# An antibody Fv against a Halopiger DUF7344 protein

The target, a DUF7344 domain-containing protein from Halopiger, posed a problem of mixed chemistry. Its largely helical site set aliphatic and aromatic side chains beside arginines and carboxylates, so a binder had to cover nonpolar surface while accommodating nearby charges. All structures and outcomes here came from computational prediction, not from experiment.

Target sequence: MTSERMQPAMVDRVYDLLSDRRRRHLLYLLLDADRLPVDEIALRLAAWEGETPMTAVDDDRRRQIATALRHNHLPRLADHNVIEYDPDRETVAPGPDFDTVESFVRRTSTIEIDTKPADGASSTWSNGLSD

Starting Fv: VH: EVQLQQSGPELVQPGASVKISCKTSGYSFLLESIHWVKQSHGKSLEWIGGIVPLLDIISYKQSFKDKATLTVDKSSSTAYMELNSLTSEDSAVYYCATMLEGYWGQGTLVTVSA VL: DILLTQSPAILSVSPGERVSFSCRASQSVGNRLHWFQQRINGSPRLLIEYASRRASGIPSRFSGSGSGTDFTLTINSVESEDIADYYCQQLVQTPVTFGSGTKLEIK

A model of the two together, with the target as the first chain:
């Protein structure tokens, strides 16, 4: 899947979609989640950017990030079918073409961020309600 | 298939620096993560750090932050690790690897003479 | 840091015997645990990825099982070419960590 499909166009596509830190970290969250609320994604991004616990995130900062997601990042990723964005439910899930970037997202996640919060705590935000 | 070819063995004096190369074949280089691993004689494998060439994202194990410097040359699909201020404790075999895909170079023996 | 503890340090078996290698993680790694073989003077070679998926070209006598914190590599019928050190590795978080290894010897 990975090395045999590394054409120049794929490199350009991955760079265009994943050169932005917020888009990368959004996709890291989707590696182990079926669907996440936009507000949860914004909260986790704010915590990551501020190097703070989620309980200490400033609400105005979280809302600013949520606005940037809705107007910039989510439409861009959805236009490339990397995510599924449901604006009525305000949720995000992996899209039909998520697998085309998934290997790169996993490789980069290993180096760029610590463990995703898989040890129970993050499961409280799956679909906003479960694991 | 990805192949990783490392530079040859190094015999160096204490206090010197050495730069090990890891040339990859295949055009996955930009989308790979290239990792460096130390193996002292008879010892387990110890991760030094990794780099994602496309985005220049680099991470080091804390104990190697002042010892190792990771770089890439994108045009030649080559990753590099420079080790500075060498001591006898740095004598080891050093590997480059694509950890998720499980491809490893042949290793580079560094010997720091006493 | 996620500590990987391998046991035992040495396994000594006869050809044709079934052998199992143990790896325990200090915290959950889900299924992101991988097994490597390293023969004398060789590079590590991937055997099992994601706890149970056999890497390309690996003989069917090798299998892996487990999830979370407890993992097992099994060789159903040991052959002389299997003399090597065996390592587990996690790729959940940095620093990437390896077990201390289990040496397989043939009696």
């Amino acid at each position: 899947m990975t090395s045999e499909r590394m054409q120049p166009a794929m490199v350009d596509r991955v760079y265009d979609l994943l050169s932005d830190r917020r888009r990368r970290h959004l996709l890291y969250l989707l590696l182990d989640a079926d669907r996440l609320p936009v507000d949860e994604i914004a909260l986790r991004l704010a915590a990551w950017e501020g190097e703070t616990p989620m309980t200490a995130v400033d609400d105005d900062r979280r809302r600013q990030i949520a606005t940037a997601l809705r107007h910039n990042h989510l439409p861009r990723l959805a236009d490339h079918n990397v995510i599924e964005y449901d604006p009525d439910r305000e949720t995000v899930a992996p899209g039909p073409d998520f697998d085309t970037v998934e290997s790169f997202v996993r490789r980069t996640s290993t180096i760029e961020i610590d463990t995703k919060p898989a040890d129970g705590a993050s499961s409280t935000w799956s679909n906003g309600l479960s694991d | 298939e990805v192949q990783l070819q490392q530079s040859g063995p190094e015999l160096v004096q204490p206090g010197a620096s050495v730069k090990i190369s890891c040339k990859t074949s295949g055009y996955s280089f930009l989308l790979e993560s290239i990792h460096w691993v130390k193996q002292s004689h008879g010892k387990s494998l110890e991760w030094i750090g990794g780099i994602v060439p496309l985005l220049d994202i680099i991470s080091y194990k804390q104990s190697f932050k002042d010892k190792a410097t990771l770089t890439v040359d994108k045009s030649s699909s080559t990753a590099y690790m420079e080790l500075n201020s060498l001591t006898s404790e740095d004598s080891a075999v050093y590997y480059c690897a694509t950890m998720l895909e499980g491809y490893w170079g042949q290793g580079t023996l560094v010997t720091v003479s006493a | 840091d996620i500590l990987l503890t391998q046991s035992p340090a040495i396994l000594s078996v006869s050809p044709g015997e079934r052998v199992s290698f143990s790896c325990r993680a200090s915290q959950s790694v889900g299924n992101r645990l991988h097994w490597f073989q390293q023969r004398i003077n060789g590079s590590p070679r991937l055997l099992i990825e994601y706890a149970s998926r056999r890497a390309s070209g690996i003989p069917s006598r090798f299998s892996g099982s487990g999830s979370g914190t407890d993992f097992t590599l099994t060789i159903n019928s040991v052959e002389s070419e299997d003399i090597a050190d065996y390592y587990c590795q996690q790729l959940v978080q940095t620093p990437v960590t390896f077990g201390s290894g289990t040496k397989l010897e043939i009696k």

Numbering runs sequentially along each chain. Binder residues are marked heavy or light, and all others belong to the target. Each variant was made from, and compared with, the best design so far, called the working design.

1. The first variant combined heavy S28L, S33L and L55H. Heavy Ser28 had no stable contact, heavy Ser33 lay against Arg107 and Ile111, and heavy Leu55 touched Tyr15, Ser19, Arg24 and Phe104. Predicted affinity fell sharply. No reliable binding geometry emerged, so the loss could not be traced to any particular contact.

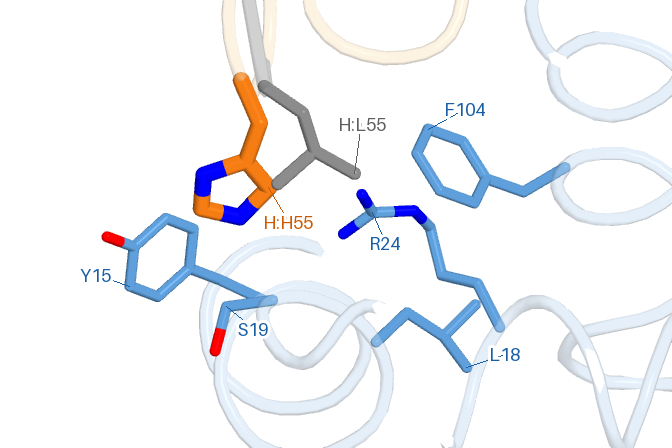
Heavy L55H is overlaid on the earlier pose near Tyr15, Arg24 and Phe104, with old side chains gray, new ones orange and target residues blue. Throughout, dashed lines are the polar contacts of just the one model drawn; the discussion ignores those that don't recur across predictions.

2. Heavy V52I and I57D altered a valine touching Phe104, Thr108 and Ile111 and an isoleucine touching Arg24 and Glu112. The variant underperformed badly in silico. Its placement was also uncertain, though crowding at heavy 52 or a carboxylate near Glu112 may have contributed.

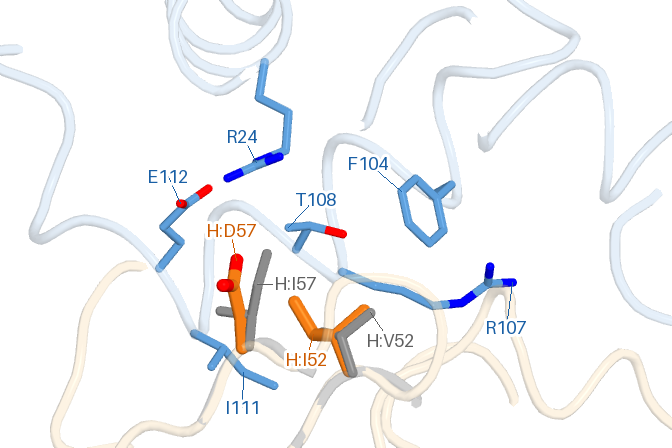
Heavy V52I and I57D are overlaid on the earlier pose among Arg24, Phe104, Ile111 and Glu112.

3. Heavy S28D and E32M came with light V92I and T94A. Heavy Glu32 formed a salt bridge with Arg107, light Thr94 grazed Thr110, Ile111 and Asp114, and the other two had no lasting partner. Predicted binding was improved, and this became the working design. Light Ala94 met Ile111 and hydrogen-bonded backbone to backbone with Ile113, while light Ile92 reached Leu129. Heavy Asp28 and Met32 made only glancing contacts, but heavy Tyr27 now hydrogen-bonded to Arg107. The smaller alanine may have let the backbones approach, and the lost salt bridge was evidently dispensable in this combination.

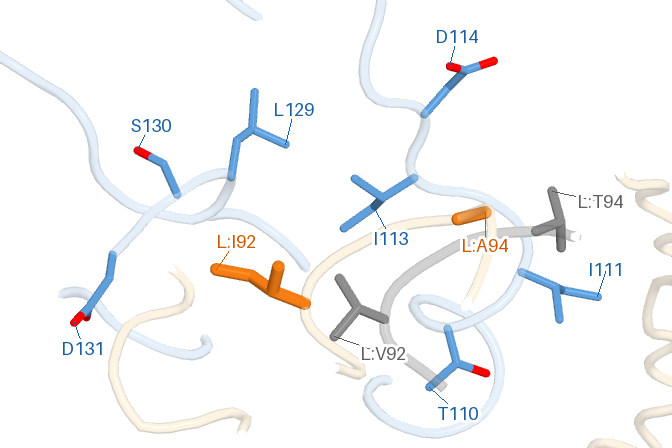
Light T94A and V92I are shown with Ile111, Ile113 and Leu129.

4. Heavy D28R, L30R and L54I were joined by light S28G. Heavy Asp28 brushed Glu4, Gln7 and Val11, heavy Leu30 brushed Val11 and Phe104, and light Ser28 brushed Asp131. Heavy Leu54 rested on Val14, Tyr15 and Phe104. A large predicted loss followed. In a shifted pose, heavy Arg30 found no partner, heavy Ile54 missed Val14, and heavy Arg28 sat near Arg107, where like charges probably repelled.

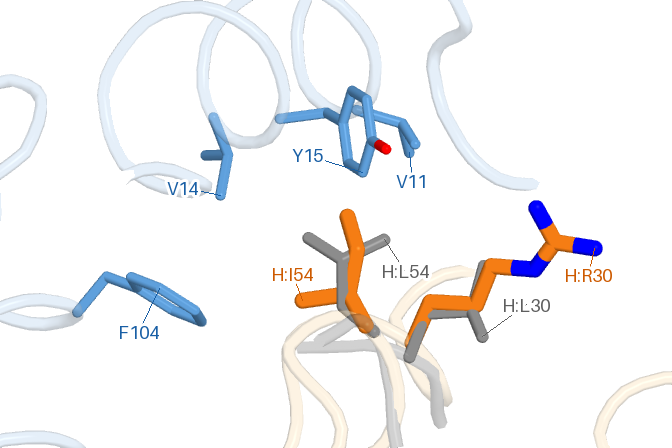
Heavy L54I and L30R are shown beside Val11, Val14, Tyr15 and Phe104.

5. Heavy L55P replaced a leucine spanning Tyr15, Leu18, Ser19, Arg24 and Phe104, while light S28L replaced the serine near Asp131. The pair was predicted to destabilize the complex severely. The binder moved, heavy Pro55 kept only Tyr15 and Leu18, and light Leu28 held nothing. Proline probably lacked the reach to fill this patch.

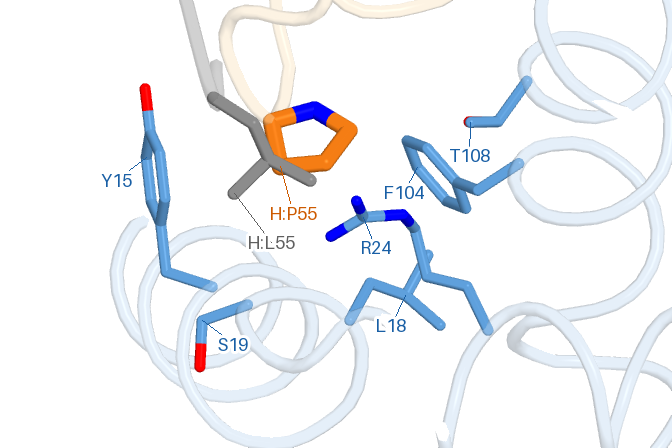
Heavy L55P is shown with Tyr15, Leu18, Arg24 and Phe104.

6. This variant carried heavy L31N, L55V and L100I with light Y50W. Heavy Leu31 covered Val11, Val14 and Phe104, heavy Leu55 filled its patch, heavy Leu100 touched Arg106, Arg107 and Thr110, and light Tyr50 skimmed Arg106. Predicted binding was greatly reduced. Heavy Asn31 added a hydrogen bond to Arg107 but left its nonpolar partners. Heavy Val55 retained only Phe104, heavy Ile100 only Arg107, and light Trp50 nothing. The polar gain apparently could not repay so much lost packing.

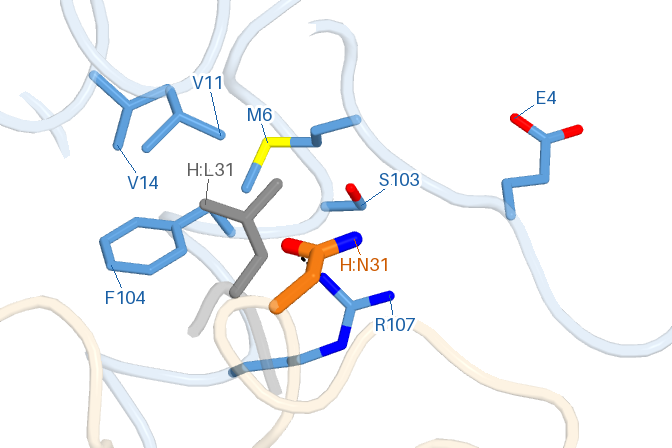
Heavy L31N is shown near Val11, Val14, Phe104 and Arg107.

7. Heavy S33V and L100H changed a serine hydrogen-bonded to the Arg107 backbone and the leucine beside Arg106, Arg107 and Thr110. Predicted affinity rose, and both swaps were carried forward. Heavy Val33 nestled against Arg107 and Ile111, and heavy His100 hydrogen-bonded to Thr110, as did the backbones of light Leu91 and Ala94. A compact nonpolar group plausibly suited Ile111 and an imidazole suited the threonine, although neither swap was tested alone.

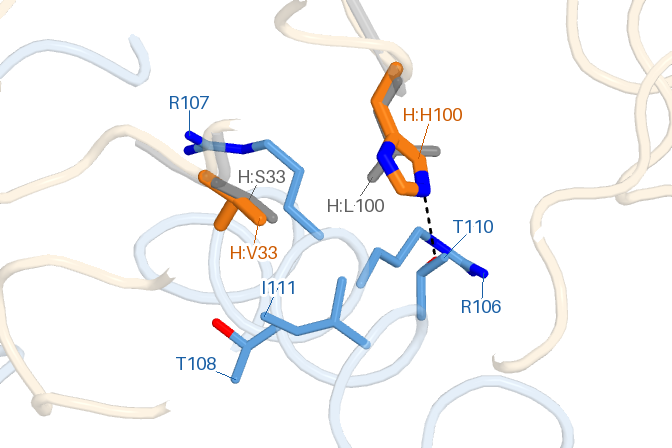
Heavy L100H and S33V are shown with Arg107, Thr110 and Ile111.

8. Heavy L54F and S59E accompanied light R32H. Heavy Leu54 lay on Val14, Tyr15 and Phe104, heavy Ser59 hydrogen-bonded to the Ile111 backbone, and light Arg32 sat near the like-charged Arg106. The variant underperformed in silico. Heavy Phe54 exchanged Val14 for Ser19, heavy Glu59 bonded to Thr115 instead, and light His32 only grazed Asp32 and Arg106. The ring may have displaced heavy Leu55, which lost Tyr15 and Leu18.

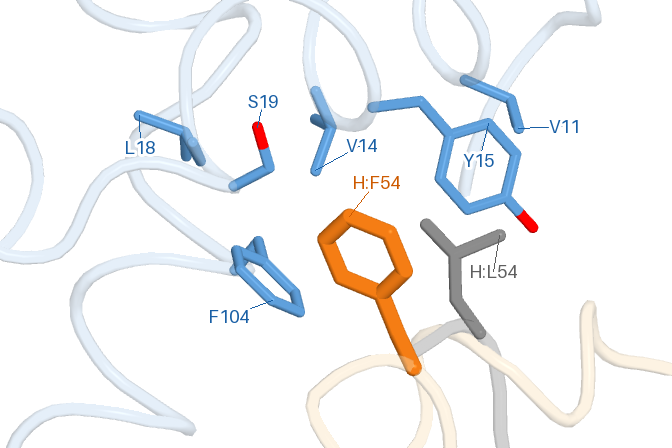
Heavy L54F is shown among Val14, Tyr15, Ser19 and Phe104.

9. Heavy L31R, I51M and L54R were combined with light L91R. The heavy leucines shared Val14 and Phe104, heavy Ile51 skimmed Ile111, and light Leu91 held Thr110. Predicted affinity fell steeply. No dependable pose was found, but burying charges on nonpolar surface would probably have been costly.

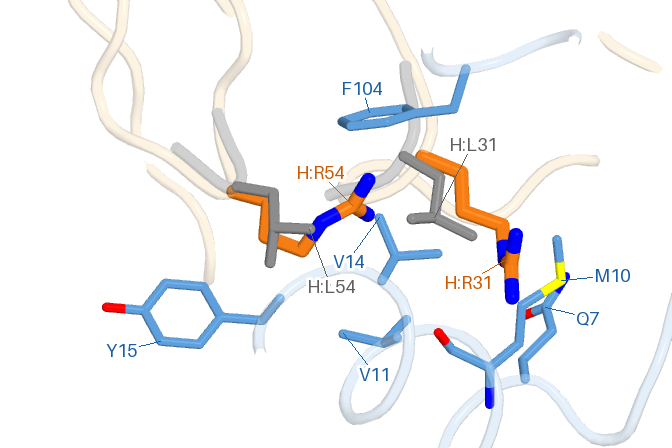
Heavy L54R and L31R are overlaid on the earlier pose near Val11, Val14, Tyr15 and Phe104.

10. Heavy D28Y, L31Y and V33Y came with light L91T. Heavy Asp28 brushed Gln7 and Val11, heavy Leu31 covered Val11, Val14 and Phe104, heavy Val33 met Arg107 and Ile111, and light Leu91 met Thr110. The result was a large predicted loss. The pose moved, heavy Tyr31 kept only Val11, and light Thr91 lacked the backbone bond to Thr110. Heavy Val52 and Leu54 also left Phe104, suggesting that the rings pried the surfaces apart.

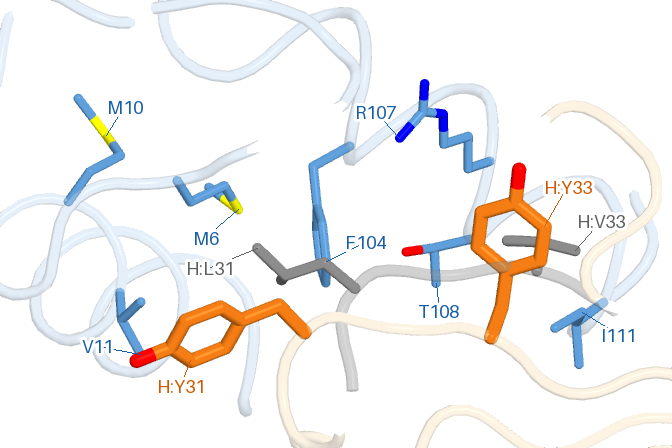
Heavy L31Y and V33Y are shown with Val11, Phe104, Arg107 and Ile111.

11. Heavy L54W and L55F replaced the leucines sharing Tyr15 and Phe104, and light P95V replaced a proline with no regular contact. Predicted binding was sharply reduced. Heavy Trp54 held only Tyr15, heavy Phe55 lost it, and hydrogen bonds to Thr110 and Ile111 disappeared as the binder shifted. Shape seemed to matter here as well as hydrophobicity.

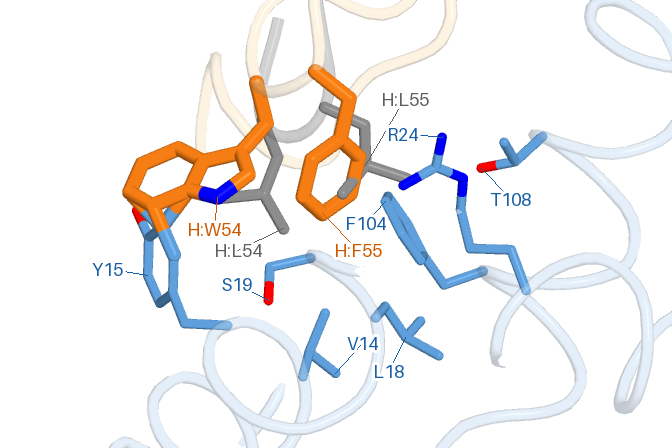
Heavy L55F and L54W are shown beside Val14, Tyr15, Leu18 and Phe104.

12. Heavy L55T and light L91P altered the leucine on Tyr15, Leu18 and Phe104 and the one on Thr110. They were predicted to destabilize the complex. In an altered pose, heavy Thr55 touched only Arg24, while light Pro91 preserved the backbone bond but not the packing. Threonine was probably too short and polar for the vacated patch.

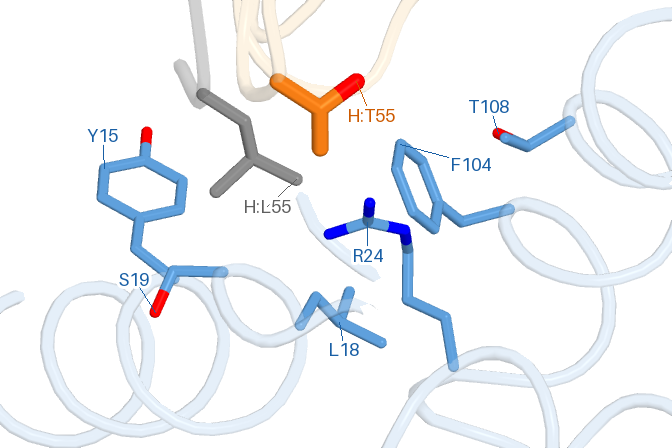
Heavy L55T is shown with Tyr15, Leu18, Arg24 and Phe104.

13. Heavy L30N and L55Q were paired with light I92L. Heavy Leu30 touched Val11, heavy Leu55 touched Tyr15, Leu18 and Phe104, and light Ile92 grazed Ser109 and Thr110. This variant underperformed by a wide margin in silico. The binder slid, leaving heavy Asn30 hydrogen-bonded to Tyr15, heavy Gln55 against Ser19 and light Leu92 on Leu129. The amides appeared to seek polar partners at the expense of nonpolar cover.

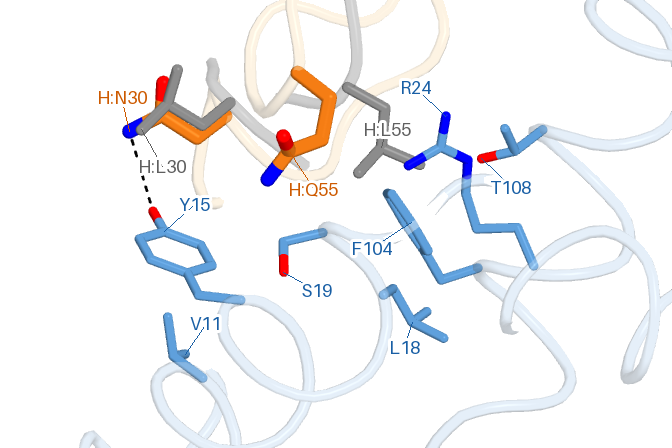
Heavy L55Q and L30N are shown near Val11, Tyr15, Ser19 and Phe104.

14. Heavy I51V and L55S came with light L91V, changing the faint contact with Ile111, the cover over Tyr15, Leu18 and Phe104, and the contact with Thr110, respectively. Predicted affinity fell. Heavy Val51 still skimmed Ile111, light Val91 kept only its backbone bond, and heavy Ser55 hydrogen-bonded to Arg24 in a displaced pose. That bond was probably a poor substitute for buried leucine.

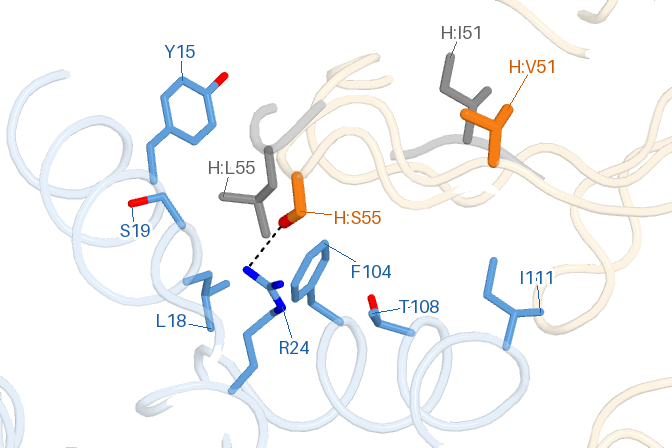
Heavy L55S and I51V are shown with Tyr15, Arg24, Phe104 and Ile111.

15. Heavy D28P and I57T were combined with light P95N. Heavy Asp28 brushed Gln7 and Val11, heavy Ile57 spanned Arg24, Ile111 and Glu112, and light Pro95 had no steady partner. The predicted loss was large. The pose changed, heavy Pro28 met Met6, and heavy Thr57 retained only Glu112. Lost packing may have been responsible, though moving prolines could also have reshaped the loops.

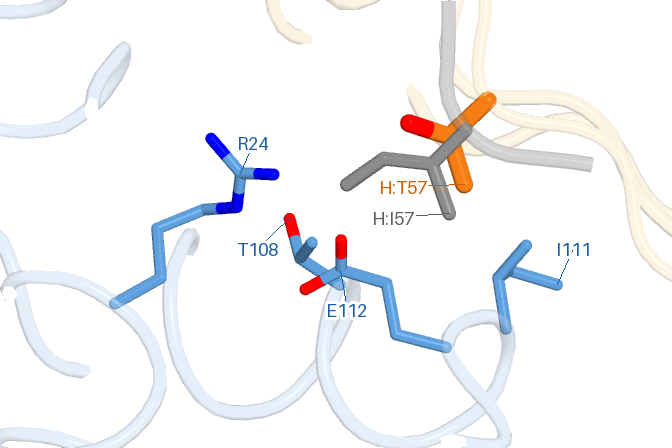
Heavy I57T is shown among Arg24, Ile111 and Glu112.

16. Heavy D28I accompanied light G30K and Q93G. Heavy Asp28 grazed Gln7 and Val11, light Gly30 was unengaged, and light Gln93 lay against Ile113 and Thr115. Predicted binding was improved, and the swaps were kept. Light Lys30 formed a salt bridge with Asp32 and a hydrogen bond to the Ser130 backbone. Heavy Ile28 settled on Gln7, while light Gly93 made only faint contacts. The lysine plausibly helped by complementing an acidic edge, but its share was not isolated.

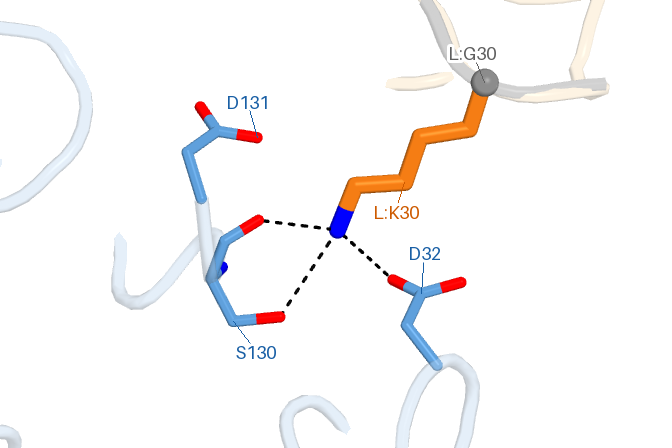
Light G30K is shown near Asp32, Ser130 and Asp131, with the old binder overlaid on the new pose.

Variant 16 was the best overall, with a confidently modelled interface and a large predicted gain over the start. It carried heavy S28I, E32M, S33V and L100H with light G30K, V92I, Q93G and T94A.

Final Fv: VH: EVQLQQSGPELVQPGASVKISCKTSGYIFLLMVIHWVKQSHGKSLEWIGGIVPLLDIISYKQSFKDKATLTVDKSSSTAYMELNSLTSEDSAVYYCATMHEGYWGQGTLVTVSA VL: DILLTQSPAILSVSPGERVSFSCRASQSVKNRLHWFQQRINGSPRLLIEYASRRASGIPSRFSGSGSGTDFTLTINSVESEDIADYYCQQLIGAPVTFGSGTKLEIK

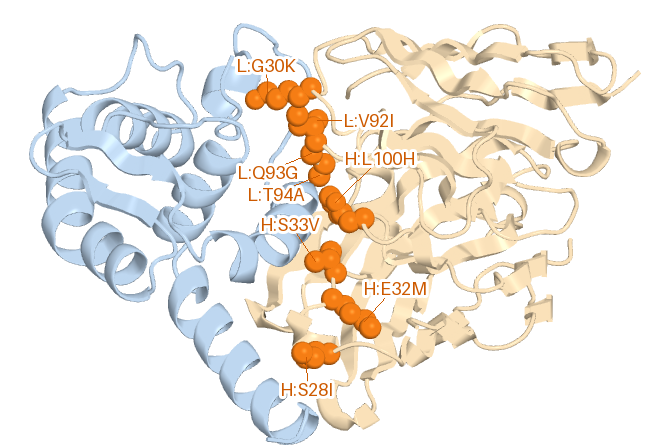
The final complex is shown with the target pale blue, the binder pale orange and side chains that differ from the start as orange spheres.

The predictions favored an aliphatic core, with leucines at heavy 30, 31, 54 and 55 over Val11, Val14, Tyr15 and Phe104, compact valines at heavy 33 and 52 against Ile111, and isoleucine at heavy 57 beside Arg24. Around it they favored matched polar groups: heavy Tyr27 and Glu101 for Arg107, heavy His100 for Thr110, heavy Ser59 for the Ile111 backbone, and light Lys30 and Arg32 for Asp32. Leucine at light 91 and a small side chain at light 94 accompanied backbone bonds to Thr110 and the loop beyond. Because swaps always came in groups, these preferences remain inferences. The predictions disfavored charged, polar or aromatic replacements for the core leucines, and shorter side chains at heavy 55 and 57, even where a swap offered a new hydrogen bond.